Designing a minibinder against an Epilithonimonas SRPBCC protein

The target is a ligand-binding SRPBCC domain-containing protein from Epilithonimonas.

Target sequence: MVYQLLREQFLECSLDEAWQFFSSPYNLPRISPPEMDFRIVSNLQNDKIYEGLKIDYTVRPLFHIKLKWKSEIRGYRSHQSFIDYQLRGPYKFWSHYHEFIPSNDGVLMRDILRYEVPFGIFGDFINFILIRRTLDYIFDYRRDVINELFNKK

Starting binder: QLSPEQQLKRKIFNAIAAEALADFNEFKKEVRESGEVDEEEKEDMIYQRAIIMLIWLAIAYKLLNQ

Structure prediction before any mutation:
Amino acid sequence: MVYQLLREQFLECSLDEAWQFFSSPYNLPRISPPEMDFRIVSNLQNDKIYEGLKIDYTVRPLFHIKLKWKSEIRGYRSHQSFIDYQLRGPYKFWSHYHEFIPSNDGVLMRDILRYEVPFGIFGDFINFILIRRTLDYIFDYRRDVINELFNKK
Amino acid sequence: QLSPEQQLKRKIFNAIAAEALADFNEFKKEVRESGEVDEEEKEDMIYQRAIIMLIWLAIAYKLLNQ
């Protein structure tokens, strides 16, 4: 079953400031919980994303067990949106849409995560008891760090 | 000896494990039949999925036996 998580957050900055931050893969570990141990292992020649960029990384989401993850940037539209799509990793399906919408005094950032847990109905049970709660925590942490970085007070 | 409650918990866990294994075997078949991934990467993908399955089954086992 494909699940969805939607988060919106207002950023007190210009569109270019938001885009420069979120279009750099090296900023992703900065907004992830430290215990995830998010590490980019690809040798990226450019510090900016582009259509078709493949990124290899590792994470330690539970019990400090290292998982390998390969993603590809899709649907790239500079200063508007992009998708972080799982090519290889722990999920059956993972597509994280990022959108940046100019608004009066800042930018509305929208995250739409679509994912499917492996192992059939057992995976759906694990999503209910563990995975969704973990993702909510990761996005709550992300929200709080981003508020600290972009929004005064 | 196992009580009727413990016997039921084992049957539930065995059914969950069978479901997970069936899905994992389908995944292995799909990965091994892929023409786009080299053999070392195929084995890494299968190994990682197996580790995740075992961890999640251990969690389910613990929850059923609380």
């Amino acid at each position: 079953m494909v699940y969805q998580l939607l988060r919106e957050q207002f950023l007190e900055c210009s569109l270019d400031e938001a885009w420069q931050f979120f279009s750099s893969p090296y900023n992703l570990p900065r907004i992830s919980p430290p215990e995830m141990d998010f590490r980019i292992v690809s040798n990226l020649q450019n510090d900016k994303i582009y259509e078709g960029l493949k990124i290899d990384y590792t994470v330690r989401p539970l019990f400090h067990i290292k998982l390998k993850w390969k993603s590809e940037i899709r649907g790239y539209r500079s200063h508007q949106s992009f998708i972080d799509y799982q090519l290889r990793g722990p999920y059956k399906f993972w597509s994280h849409y990022h959108e940046f919408i100019p608004s009066n005094d800042g930018v509305l950032m929208r995250d739409i995560l679509r994912y499917e847990v492996p192992f059939g109905i057992f995976g759906d049970f694990i999503n209910f008891i563990l995975i969704r709660r973990t993702l909510d925590y990761i996005f709550d942490y992300r929200r709080d760090v981003i508020n600290e970085l972009f929004n005064k007070k | 000896q196992l009580s009727p409650e413990q016997q039921l918990k084992r049957k539930i866990f065995n059914a969950i494990a069978a479901e997970a294994l069936a899905d994992f075997n389908e995944f292995k078949k799909e990965v091994r039949e892929s023409g786009e991934v080299d053999e070392e990467e195929k084995e890494d993908m299968i190994y990682q999925r197996a580790i995740i399955m075992l961890i999640w089954l251990a969690i389910a086992y613990k929850l059923l036996n609380q």

All structures and binding effects described here are computed, and none has been measured.

What happens with Asp23Phe, in the binder's first helix, where the aspartate lies against the target's Phe119 and hydrogen-bonds to its backbone? Predicted affinity hardly moves, so the starting design remains the baseline, the best design so far and the one each step builds on. The ring touches target Phe119 and Gly120, perhaps offsetting the loss of the hydrogen bond and of the contacts that binder Ala20 and Ile52 had with Phe119.

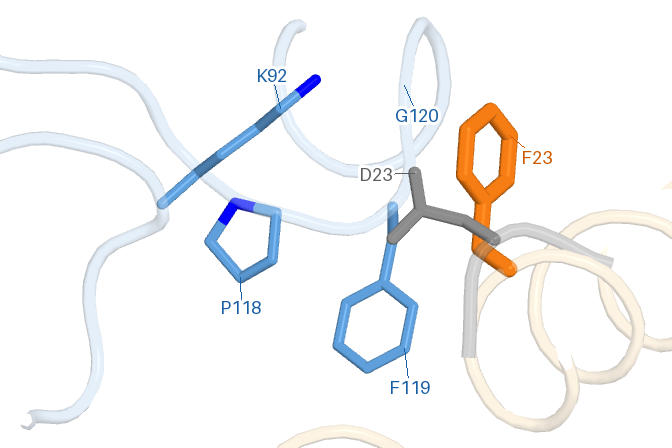
Asp23Phe, with the old side chain gray, the new one orange, and target Lys92, Pro118, Phe119 and Gly120 blue. Each close-up shows one of several predicted models, with close polar atoms joined by dashes; only those that persist from model to model count as bonds in the text.

In the second helix, Arg49 rests on target Pro118 and Phe119 and hydrogen-bonds to the backbone of target Tyr91. What does Arg49Gly do? It brings a large predicted loss and is discarded. The binder can no longer be placed reliably on the target, probably because glycine removes those contacts and may also loosen the helix.

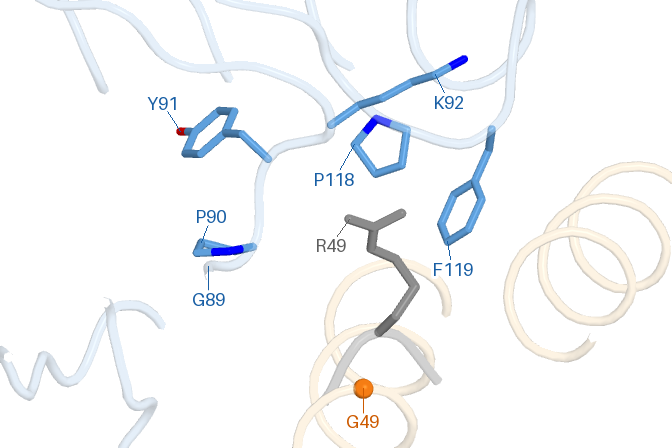
Arg49Gly beside target Gly89, Pro90, Tyr91, Lys92, Pro118 and Phe119.

How does the design respond to Glu36Gln, at a binder loop residue that only grazes target Arg88? Predicted binding is much the same, and the baseline stands. The glutamine finds no lasting partner on the target, and the original charge seems to contribute little here.

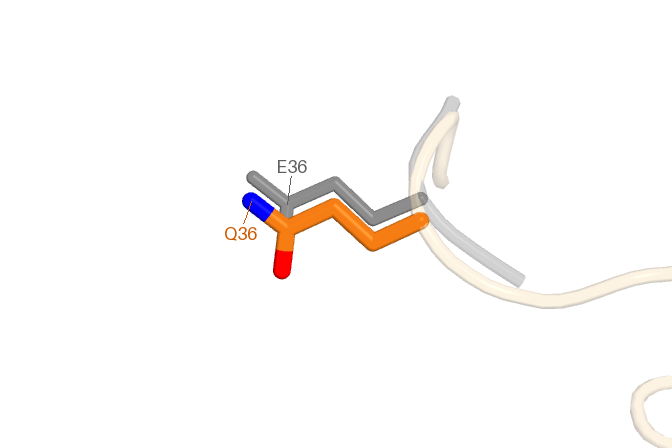
Glu36Gln, with no target residue near enough to draw.

Glu41, in the binder's second helix, leans on target Arg88 and forms a salt bridge with it. What follows from Glu41Leu? Predicted affinity falls sharply, so glutamate stays. Leucine only brushes Arg88, and a likely reason for the fall is that a hydrocarbon side chain cannot pair with a positive charge.

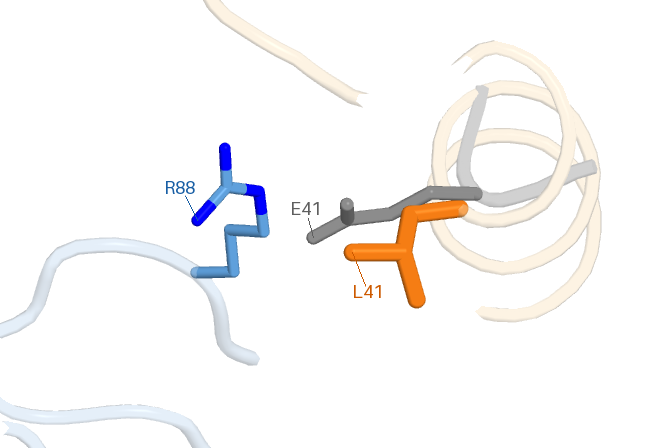
Glu41Leu beside target Arg88.

A turn further along, binder Met45 also touches target Arg88. How does Met45Tyr fare? It is about level in predicted affinity and is not kept. Tyrosine contacts target Lys68, Arg88 and Gly89 and hydrogen-bonds to the backbone of Lys70, while binder Glu19, Asp23 and Val31 pick up contacts too. These may be cancelled out as binder Glu41 loses its salt bridge and Ala20 leaves target Phe122.

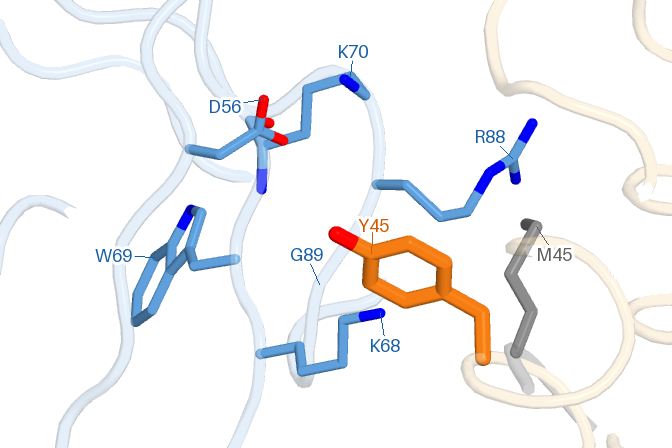
Met45Tyr among target Asp56, Lys68, Trp69, Lys70, Arg88 and Gly89.

What about Ile52Pro, where the second helix meets target Leu67, Pro90 and Phe119? This is a poorer predicted binder and is set aside. Of those partners, proline keeps only Pro90, and contacts shift elsewhere, with binder Ile51 replacing Gln48 against target Leu67. Proline lacks the backbone hydrogen that a helix uses for bonding, so it may distort the helix as well as fill the site less fully.

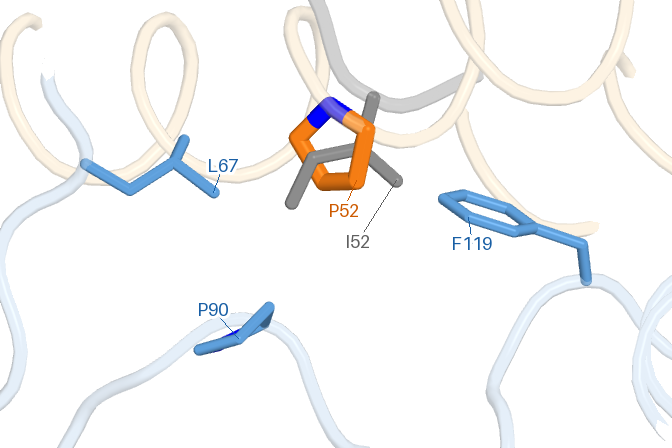
Ile52Pro facing target Leu67, Pro90 and Phe119.

Back at binder Arg49, with its hold on target Tyr91, Pro118 and Phe119, what is the effect of Arg49Lys? The predicted loss is large, and arginine is retained. As with glycine, no dependable binding arrangement emerges. Positive charge alone appears insufficient, which suggests that arginine's reach or its flat, hydrogen-bonding tip matters.

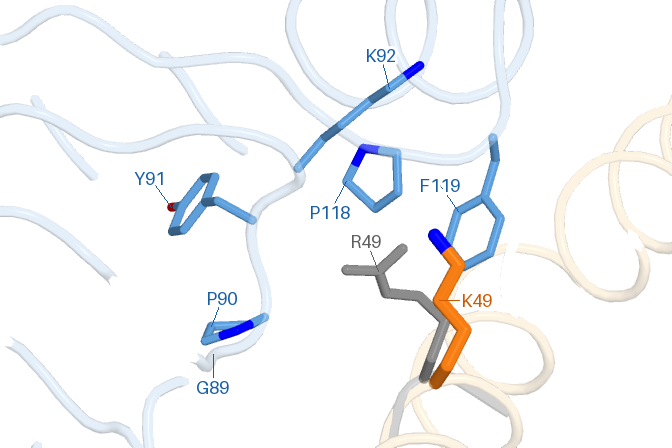
Arg49Lys, overlaid on the baseline's pose, with target Gly89, Pro90, Tyr91, Lys92, Pro118 and Phe119.

What comes of Asp23His, which replaces the aspartate bonded to the backbone of target Phe119? Predicted affinity rises, and this becomes the baseline. Histidine lies against target Phe119 and Gly120, while binder Ala20 and Ile52 lose touch with Phe119. Phenylalanine gave the same pattern, so the contacts do not explain the gain. A smaller, polar ring may better suit the backbone of this target loop.

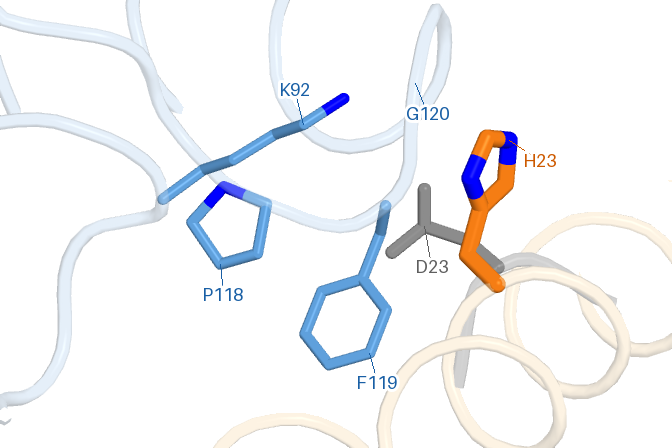
Asp23His beside target Lys92, Pro118, Phe119 and Gly120.

Binder Ile52 now sits against target Leu67 and Pro90. Where does Ile52Trp lead? It gives a far poorer predicted binder and is dropped. Tryptophan keeps both partners and even reaches target Pro61, but its bulk may keep the surrounding surfaces from seating well. Together with the proline result, this suggests a need for a medium-sized residue that a helix can accommodate.

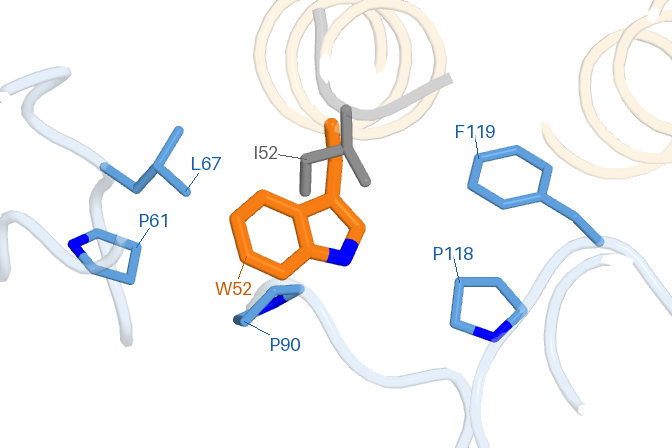
Ile52Trp with target Pro61, Leu67, Pro90, Pro118 and Phe119.

What if the histidine against target Phe119 and Gly120 is exchanged, in His23Met? Predicted affinity falls, and histidine stays. Methionine touches the same residues, so again the contacts leave the difference unexplained. Neither it nor phenylalanine matches histidine, which hints that hydrophobic contact alone is not enough.

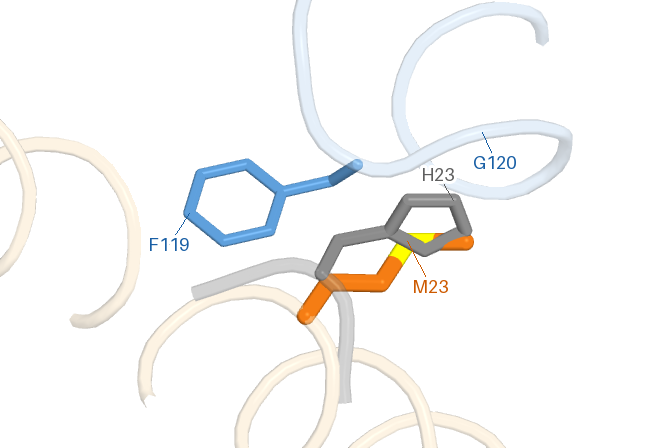
His23Met beside target Phe119 and Gly120.

How does Met45Ala, which shortens a side chain resting on target Arg88, affect the design? There is no real predicted change, and the baseline holds. Alanine still touches Arg88, but the charges regroup. Binder Glu36 takes over the salt bridge to Arg88, while binder Glu41 pairs with target Lys70 and comes near the like-charged target Asp56. These shifts may roughly balance.

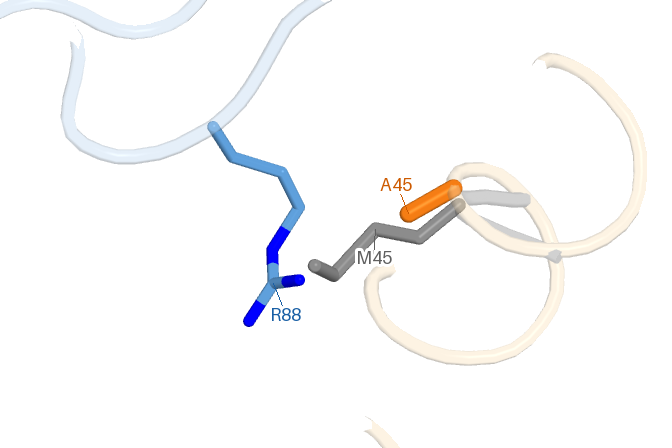
Met45Ala next to target Arg88.

What does Glu41Tyr do at the glutamate that forms a salt bridge with target Arg88? The result is a predicted loss, so the mutation is left behind. Tyrosine lies against target Lys70 and Arg88 but, like leucine, offers them no opposite charge. An acid seems to suit this basic patch, although the Met45 mutations suggest that its particular bridge to Arg88 can be traded for other contacts.

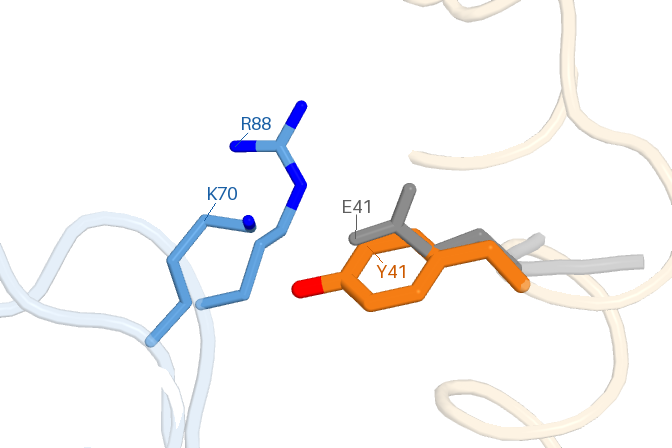
Glu41Tyr with target Lys70 and Arg88.

Phe24, in the binder's first helix, makes only glancing contact with target Phe119. What is the outcome of Phe24Ala? Predicted affinity falls, and phenylalanine is kept. Alanine's contact is similarly faint, so the interface offers no explanation. The ring may instead help hold the binder's own helices in place.

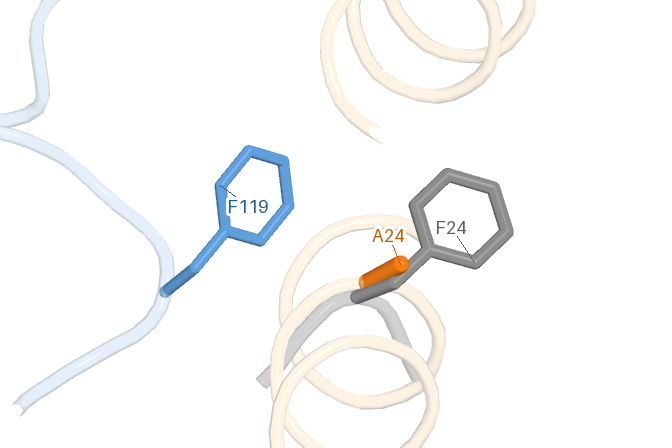
Phe24Ala near target Phe119.

Earlier in that helix, Ile16 touches target Phe122. How does Ile16Phe compare? It is a better predicted binder and joins His23 in the baseline. The new ring contacts both Phe122 and Phe125 on a target helix, and binder Ala20 regains target Phe119. A larger aromatic side chain probably covers more of this hydrophobic surface.

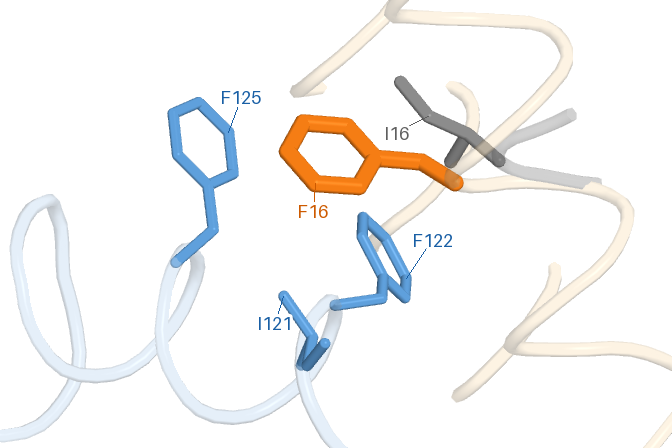
Ile16Phe facing target Ile121, Phe122 and Phe125.

Trp56, in the binder's second helix, nestles among target Val117, Pro118, Phe119, Phe122, Ile126 and Ile131. What happens with Trp56Phe? Predicted affinity holds steady, and the baseline keeps tryptophan. Phenylalanine retains every partner except Pro118, so a smaller ring apparently does most of the same work.

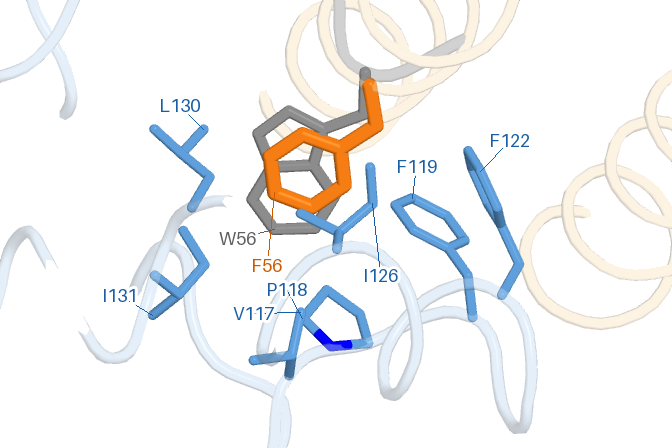
Trp56Phe among target Val117, Pro118, Phe119, Phe122, Ile126, Leu130 and Ile131.

What about Ile51Leu, at a second-helix position that just skims target Ile65? This step yields neither a predicted gain nor a loss and is not carried forward. Leucine settles more firmly against Ile65, but the added contact is presumably too small to matter.

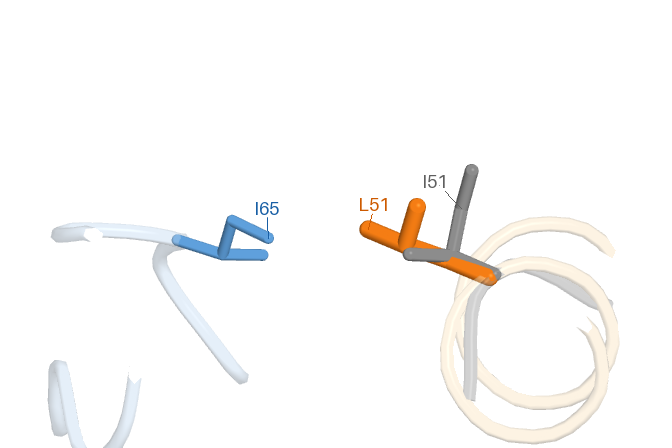
Ile51Leu beside target Ile65.

Near the end of the second helix, Leu63 rests on target Ile129. What does Leu63Val bring? The variant is a comparable predicted binder, and leucine stays. Valine still meets Ile129, and binder Ala60 and Leu64 come against target Phe125. Either aliphatic side chain seems adequate here.

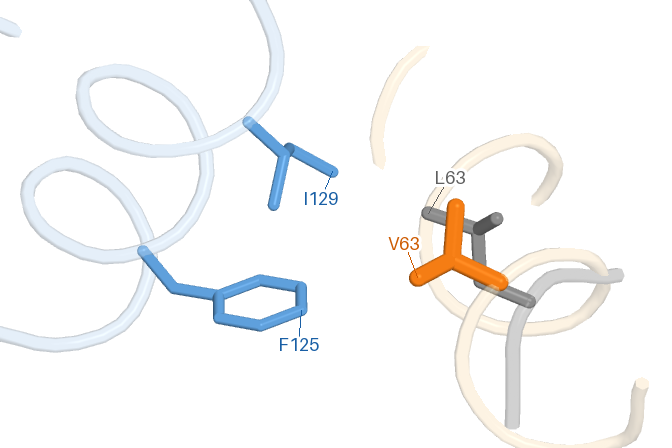
Leu63Val with target Phe125 and Ile129.

The best design overall is Ile16Phe/Asp23His, a far better predicted binder than the starting design, with a confidently modelled interface.

Final binder: QLSPEQQLKRKIFNAFAAEALAHFNEFKKEVRESGEVDEEEKEDMIYQRAIIMLIWLAIAYKLLNQ

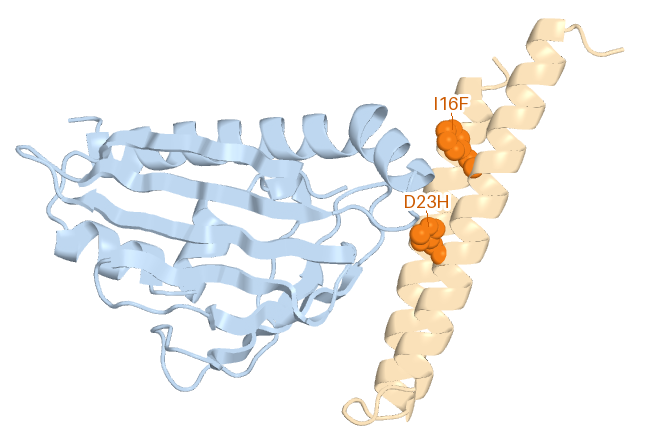
The whole final complex, with the target pale blue, the binder pale orange and the Ile16Phe/Asp23His side chains as orange spheres.

The predictions favor a binder that covers the hydrophobic stretch of the target from Val117 to Ile131. On the binder's first helix, that means phenylalanine at 16 to span target Phe122 and Phe125, and histidine at 23, in preference to aspartate, phenylalanine or methionine, against target Phe119 and Gly120. On the second helix, they favor glutamate at 41 near target Arg88, arginine at 49 against target Pro118 and Phe119, and isoleucine at 52 against target Leu67 and Pro90. Either tryptophan or phenylalanine serves at 56, and binder positions 36, 45, 51 and 63 tolerate the mutations tried.

The predictions argue against replacing the binder's Arg49, even with lysine, exchanging Glu41 for a hydrophobic or aromatic residue, putting proline or tryptophan at 52, and trimming Phe24 to alanine, however little it touches the target.